The target is an RHS repeat protein from Bacteroidales, and the sequence used here may represent a single domain of it. The binding site lies mostly on β-strands and their adjoining loops, where charged and aliphatic side chains sit close together.

Target sequence: MDRLVKVTDTEGNVTTSVYDMGDRRTEVNHPASGITTFTYDALGNVITKQTANLKKEGKTINYEYDYGRLAAINYPDHPENNVKYHYGGINSSYNRIGRLMLREDGSGAIEYYYGKMGEVLKTVRTLIVPNQAVATYITQWKYDSHNRLLEMIYPDEEKVTYGYNLGGR

The binder is a nanobody (VHH) with this starting sequence: QVQLVESGGGLVQAGDSLRLSCAASGRTDRILILGWFRQAPGKERERVASIQLRIDYTDYADSVKGRFTISRDNAKRTLYLQMNTLKPEDTAVYYCAAFLFGGEPYWGQGTQVTVSS

Predicted starting complex, target first:
Amino acid sequence: MDRLVKVTDTEGNVTTSVYDMGDRRTEVNHPASGITTFTYDALGNVITKQTANLKKEGKTINYEYDYGRLAAINYPDHPENNVKYHYGGINSSYNRIGRLMLREDGSGAIEYYYGKMGEVLKTVRTLIVPNQAVATYITQWKYDSHNRLLEMIYPDEEKVTYGYNLGGR
Amino acid sequence: QVQLVESGGGLVQAGDSLRLSCAASGRTDRILILGWFRQAPGKERERVASIQLRIDYTDYADSVKGRFTISRDNAKRTLYLQMNTLKPEDTAVYYCAAFLFGGEPYWGQGTQVTVSS
Repeated sequence: MDRLVKVTDTEGNVTTSVYDMGDRRTEVNHPASGITTFTYDALGNVITKQTANLKKEGKTINYEYDYGRLAAINYPDHPENNVKYHYGGINSSYNRIGRLMLREDGSGAIEYYYGKMGEVLKTVRTLIVPNQAVATYITQWKYDSHNRLLEMIYPDEEKVTYGYNLGGR
Repeated sequence: QVQLVESGGGLVQAGDSLRLSCAASGRTDRILILGWFRQAPGKERERVASIQLRIDYTDYADSVKGRFTISRDNAKRTLYLQMNTLKPEDTAVYYCAAFLFGGEPYWGQGTQVTVSS
């Protein structure tokens, strides 16, 4: 029932892929990296990825979802690369309801603040630095009445102002 | 606001073990990193071990790898440092620290660890 596809590059390297009945790729066999497999939930979202190296260890990269939105990526051998996504719930401020509120990985985190139209007004980047607590960088954006970028304010408070015209000028 | 209270320090012999505890209270939902730092007399404060909470990533100073273990109990809001095979050079005031998203760090009052020969 599965469908096999072969693709040959200009160097003659053959990559094979296996697709299930729902046209979801369950396997890729690449000459350089070997076999990678994927599993999916009932909605078609990838939930595991297993490289050839991970298979030797009996481990998978795992994907978690929150209301159909990607919420976590867990790397079993490199947890410093784990990613966490948090979305604004019903009690969220700063127009975050239903939107990405916070992204965290091993380098730190980014927190998002939105305007009423869903435009990003501010990010607060918290970076983890060696032998230090954290470093915080704030970037802000302002928009004109047509929701086009008007001004960007960098962490060092330098402003870049944008002008727009009609047509291809 | 976060409050941090360390306990478990003391005087021990080289080769002994100690377990430090840090109770966290207050607004803990915004903590990015919980960690243990230490400061010996006349030296700069240094990171001993840390946990980046949401991605569950731990990191250790080279000088303590294999001897110290950081862990936590989320239900008790408590951070631990298990210190095995203690050496005189581990003598320091040990601090618990919380580093928050977009905010200033919070520090405990410190607990003295003294390792005699």

Residues are numbered sequentially along each chain, with no antibody numbering scheme. Every structure and binding outcome described here is computed rather than measured.

At the start, binder Arg30 in CDR1 forms a salt bridge with target Glu111, while Leu32 and Ile33 meet target Ile128. In CDR2, Gln52, Arg54 and Ile55 gather around target Glu104, and Tyr57 rests on target Pro79 and Glu80. CDR3 places Phe99 against target Ala133 and Val134, and Phe101 against target Leu102 and Ala109. Each trial mutates the best binder so far, called the template, and is compared with it.

## Trial 1: Positions 50 and 53

Ser50Ile+Leu53Ala outperforms the starting design in silico and becomes the template. In CDR2, Ser50 has no steady partner, whereas isoleucine reaches target Ile128. Position 53 makes no lasting contact either way.

The pose shifts, bringing binder Leu32 onto target Leu102 and Ala109, and binder Ile33 onto target Val134. The Arg30 salt bridge and the hydrogen bond from Gln52 to target Glu104 disappear. Added hydrophobic packing may outweigh these losses, but neither mutation can be credited alone.

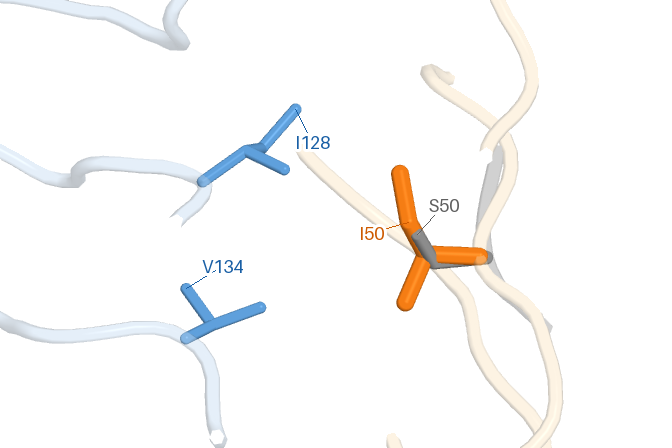
Ser50Ile near target Ile128 and Val134, with the old binder laid onto the new pose, the old side chain gray, the new one orange and target residues blue. Here and below, any dashes link polar atoms that lie close in one sampled model; some don't hold up in repeat predictions, and the text doesn't count them.

## Trial 2: Tyrosine at 52

With Gln52Tyr, predicted affinity is far lower. The template's glutamine hydrogen-bonds to the backbone of target Asp105 and lies against target Ile128. The variant cannot be placed reliably, which suggests that a rigid ring fits poorly where the slender amide approaches the target's main chain.

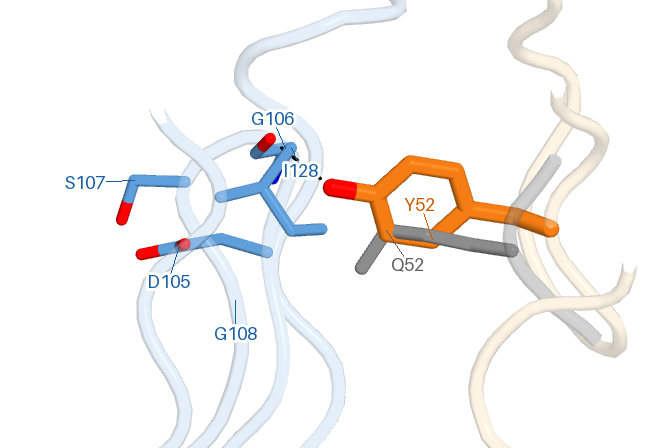
Gln52Tyr beside target Asp105, Gly106 and Ile128.

## Trial 3: Basic residues and a serine

Leu32Arg+Gln52Ser+Ile55Lys+Phe101Arg underperforms severely in silico. In the template, Leu32 and Phe101 both cover target Leu102, Ile55 lies across target Lys84, Glu104 and Asp105, and Gln52 supplies its hydrogen bond. The variant has no dependable binding mode. Although the site carries acidic residues, trading nonpolar packing for positive charge may cost more than it returns.

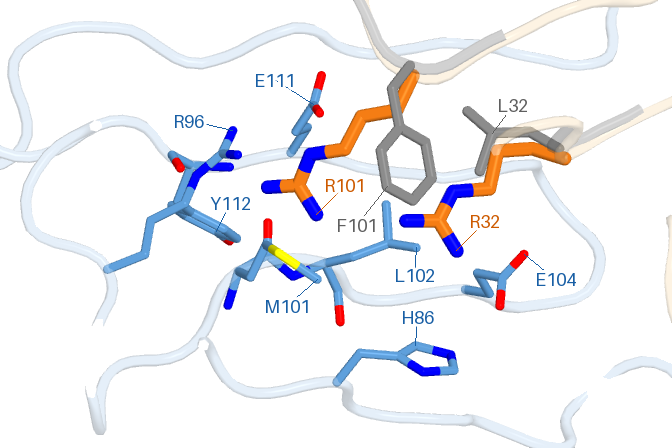
Phe101Arg and Leu32Arg near target Leu102, Glu104 and Glu111, with the variant laid onto the template's pose.

## Trial 4: Across CDR2

For Ile50Ser+Ala53Ser+Ile55Leu+Tyr57Thr, predicted affinity is lower than the template's. Ser50 gives up target Ile128, and Thr57 keeps target Glu80 but lacks the tyrosine's reach to Gly106 and Ile128. Leu55 retains the isoleucine's partners, and position 53 stays unengaged.

The pose shifts, restoring the Arg30 salt bridge while separating binder Leu32 from target Leu102 and binder Ile33 from target Val134. Reduced packing on these aliphatic residues is a plausible cause.

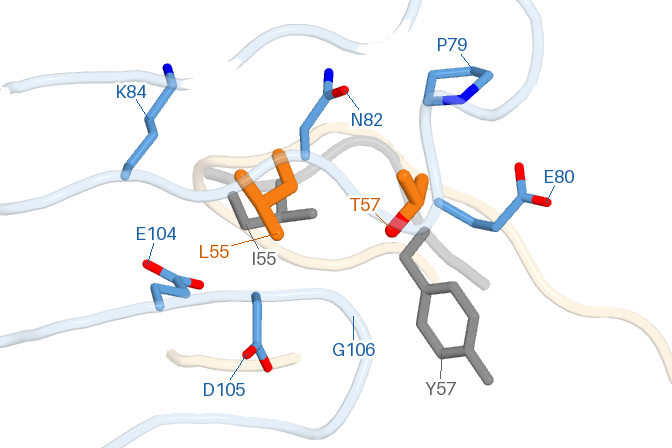
Ile55Leu and Tyr57Thr near target Glu80, Lys84, Glu104 and Asp105.

## Trial 5: Positions 52 and 54

Gln52Thr+Arg54His gives a much lower predicted affinity. Threonine only grazes target Asp105 and Ile128, losing the glutamine's hydrogen bond. Histidine touches target His86 and hydrogen-bonds to Glu104, but the arginine's salt bridge to that glutamate is gone, as is packing on it by binder Ile55. A shorter reach at 52, loss of charge at 54, or both could be responsible.

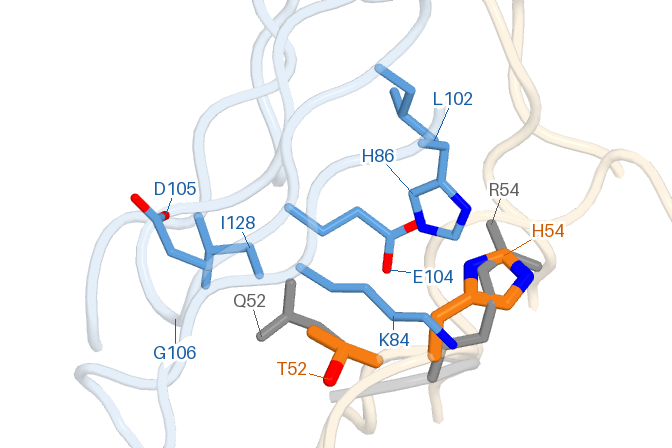
Arg54His and Gln52Thr among target His86, Glu104, Asp105 and Ile128.

## Trial 6: Tryptophan at 33

Ile33Trp underperforms the template in silico by a wide margin. This CDR1 isoleucine nestles against target Ile128 and Val134, and no trustworthy complex emerges with tryptophan. Both side chains are hydrophobic, so size or shape is the likely problem.

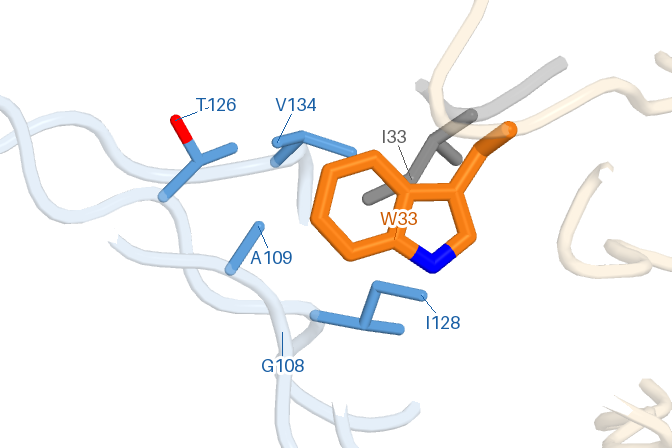
Ile33Trp next to target Thr126, Ile128 and Val134.

## Trial 7: Tryptophan at 102

Gly102Trp leaves predicted affinity far lower. In the template, this CDR3 glycine hydrogen-bonds through its backbone to target Glu111. The variant's placement is uncertain, but a large side chain may obstruct that close approach or restrict a backbone conformation open to glycine.

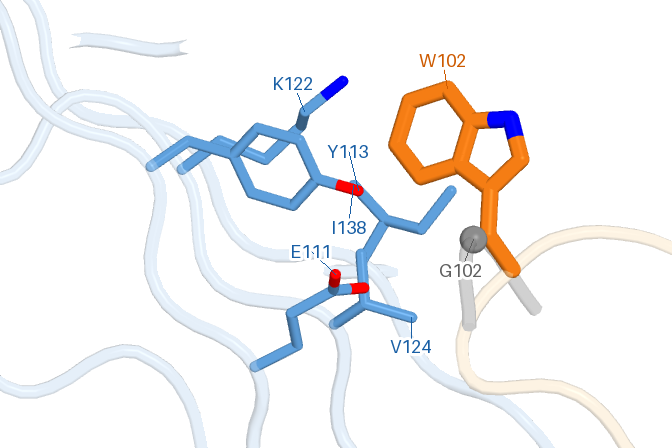
Gly102Trp near target Glu111, Tyr113 and Val124.

## Trial 8: Aromatics at 55 and 57

In silico, Ile55Tyr+Tyr57Phe greatly underperforms the template. There, Ile55 contacts target Lys84, Glu104 and Asp105, while Tyr57 spans target Glu80, Gly106 and Ile128. The variant settles into no clear pose. Extra bulk at 55 is a possible cause, though it cannot be separated from removal of the hydroxyl at 57.

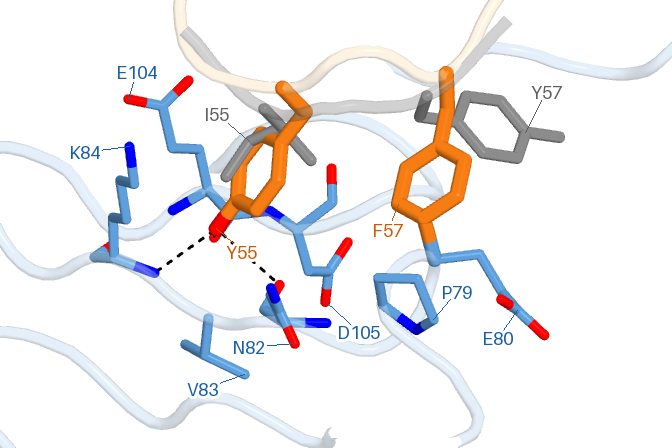
Ile55Tyr and Tyr57Phe beside target Glu80, Asn82, Lys84 and Glu104.

## Trial 9: Threonine at 57

When Tyr57Thr is made alone, predicted affinity is lower. The smaller residue merely brushes target Glu80 and no longer reaches Gly106 or Ile128. In this template, nothing appears to compensate for the ring's lost packing.

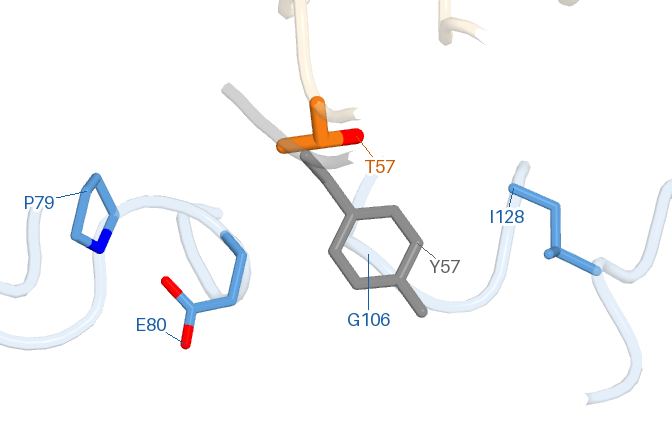
Tyr57Thr with target Pro79, Glu80, Gly106 and Ile128.

## Trial 10: Mutations in every CDR

Leu32Lys+Tyr57Ser+Phe99Trp+Gly102Arg has a far lower predicted affinity. The mutations alter the binder's partners for target Leu102 and Ala109 (Leu32), Ile128 (Tyr57), Val134 (Phe99) and Glu111 (Gly102). No reliable structure shows what replaces these contacts. Given trial 7, losing the glycine might be enough to explain the result.

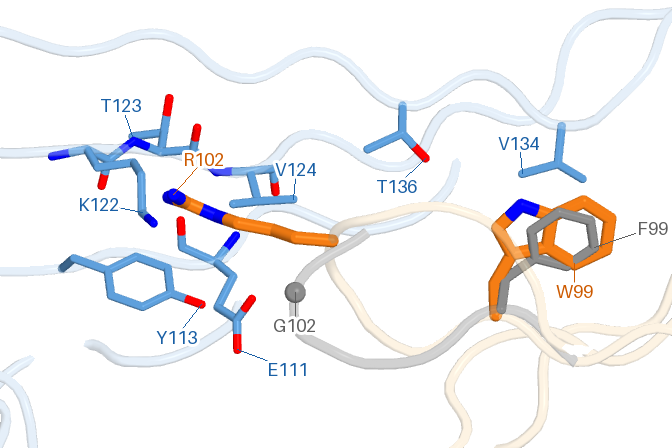
Gly102Arg and Phe99Trp near target Glu111, Tyr113 and Val134, with the variant laid onto the template's pose.

## Trial 11: Phenylalanine at 103

Gly103Phe sharply underperforms in silico. The template's Gly103 makes a backbone hydrogen bond to target Thr136, while the variant lacks a well-defined interface. Like its neighbor at 102, this CDR3 position may need glycine's small size or flexibility.

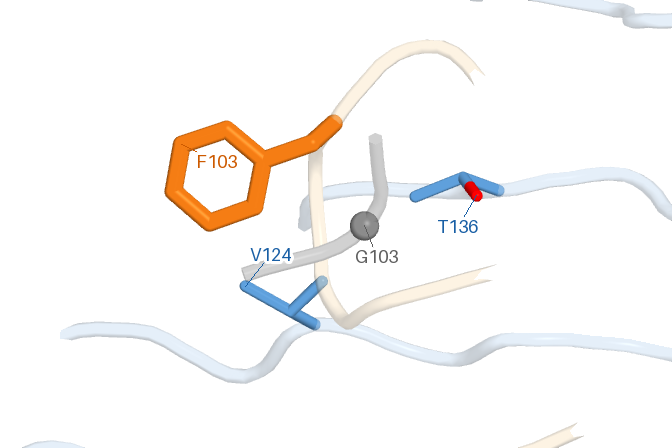
Gly103Phe beside target Val124 and Thr136.

## Trial 12: Positions 59 and 103

With Asp59Phe+Gly103Asp, predicted affinity is again much lower. Binder Asp59 only skims target Pro130 in the template, whereas Gly103 bonds to target Thr136. The new contacts cannot be established. Since both an aromatic and an acidic residue at 103 accompany large losses, the missing glycine is the simplest explanation, although Phe59 may contribute.

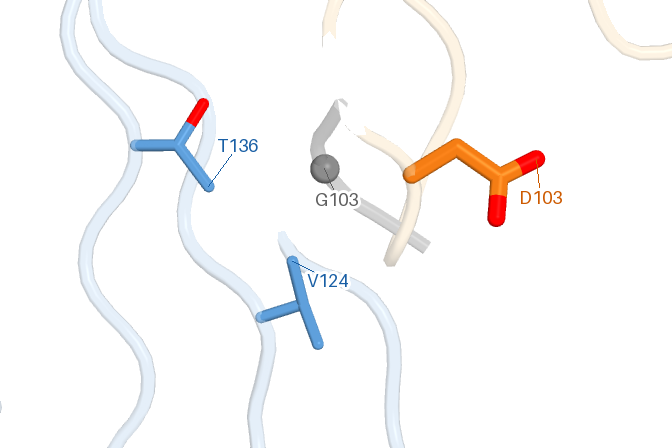
Gly103Asp near target Val124 and Thr136, with the variant laid onto the template's pose.

## Trial 13: Leucine at 55

Ile55Leu outperforms the template in silico and is carried forward. Leucine keeps the contacts with target Lys84, Glu104 and Asp105 and adds Asn82. Moving the branch point outward may give a better fit against these polar side chains without adding volume. The gain comes even though binder Arg47 loses target Val129 and Gln132, and binder Arg54 loses its packing against target Glu104.

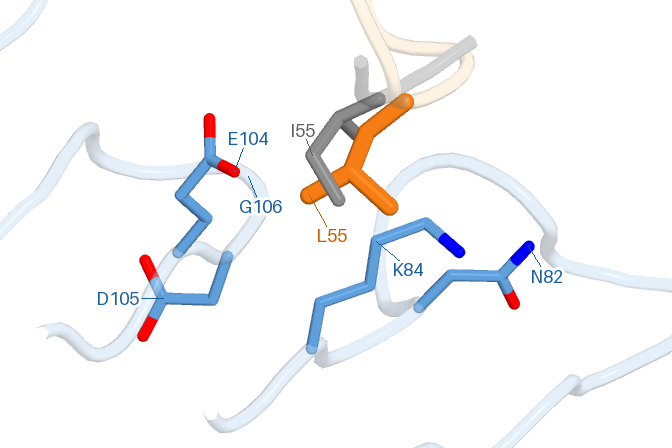
Ile55Leu among target Asn82, Lys84, Glu104 and Asp105.

## Trial 14: CDR2 and CDR3 together

Ile50Ser+Tyr57Thr+Phe101Leu+Pro105Asp gives a higher predicted affinity and becomes the template. Ile50 by now only grazes target Ile128, as does its serine replacement. Position 57 moves from target Ile128 to Glu80. Leu101 keeps target Leu102 and exchanges Glu104 and Ala109 for Glu111, while binder position 105 has no steady contact before or after.

Elsewhere, binder Arg47 regains its hydrogen bond to the backbone of target Val129. Binder Arg54 bonds through its own backbone to target Lys84 and again lies against Glu104, though binder Ile33 leaves target Val134. These gains may explain why Tyr57Thr, unfavorable alone in an earlier template, is tolerated here. The credit belongs to the combination.

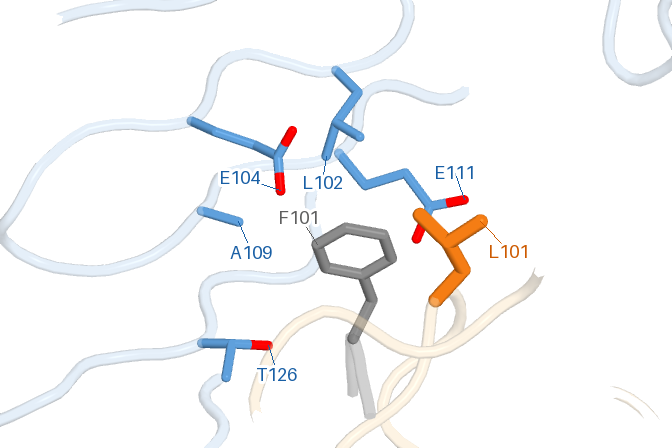
Phe101Leu near target Leu102, Glu104, Ala109 and Glu111.

## Trial 15: Positions 52 and 101

Gln52Arg+Leu101Asn underperforms heavily in silico. Arginine preserves the glutamine's contacts and adds a hydrogen bond to the backbone of target Gly106, so its own contacts do not explain the drop. Asparagine keeps target Glu111 but loses Leu102, and binder Arg54 loses its bond to target Lys84. Lost hydrophobic packing at 101, or the cost of accommodating arginine, may be responsible.

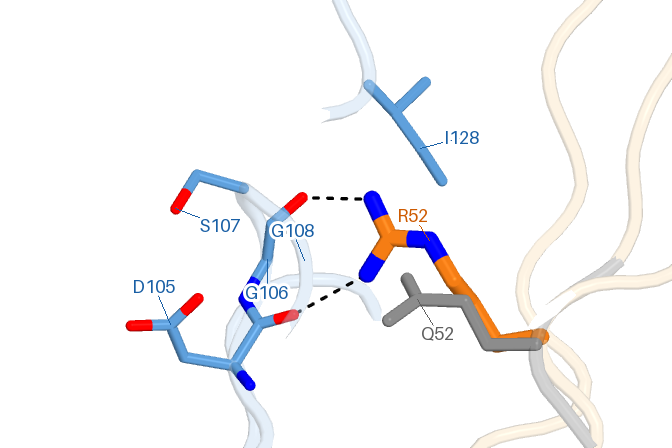
Gln52Arg beside target Asp105, Gly106 and Ile128.

## What this target wants

The best design is that of trial 14, with a far higher predicted affinity than the start and a confidently modelled interface. Its net mutations are Leu53Ala+Ile55Leu+Tyr57Thr+Phe101Leu+Pro105Asp, position 50 having returned to serine.

Final sequence: QVQLVESGGGLVQAGDSLRLSCAASGRTDRILILGWFRQAPGKERERVASIQARLDTTDYADSVKGRFTISRDNAKRTLYLQMNTLKPEDTAVYYCAAFLLGGEDYWGQGTQVTVSS

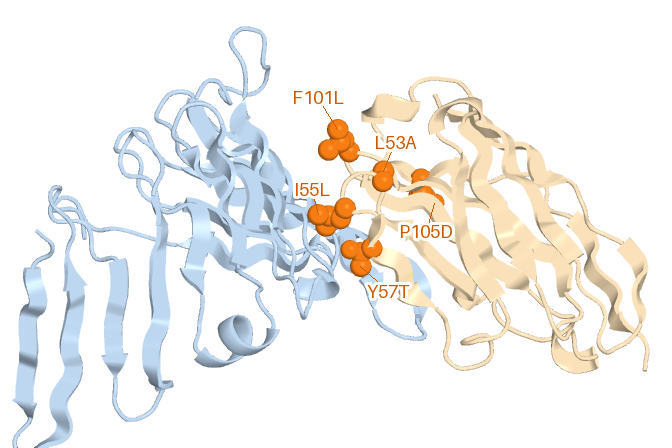
The final complex, with the target pale blue, the binder pale orange and side chains that differ from the start as orange spheres.

The predictions favor medium-sized aliphatic side chains on the binder: Leu32 and Leu101 on target Leu102, Ile33 on target Ile128, and Leu55 across target Asn82, Lys84, Glu104 and Asp105. Only Leu55 is shown to be an improvement on its own. Binder Phe99 extends the packing to target Val134, while the preferred residues at 50 and 57 may depend on context.

They also favor retaining binder Gln52 for the backbone of target Asp105, Arg54 for its salt bridge to target Glu104, and glycines at binder positions 102 and 103. Framework Arg47 and Asp62 add hydrogen bonds to target Val129, Asn131 and Gln132, though neither is tested by mutation.

The changes to avoid, on these predictions, are bulky rings at binder positions 33 and 52, replacement of either glycine and, judging only from combined mutations, charged or polar residues at 32, 55 and 101.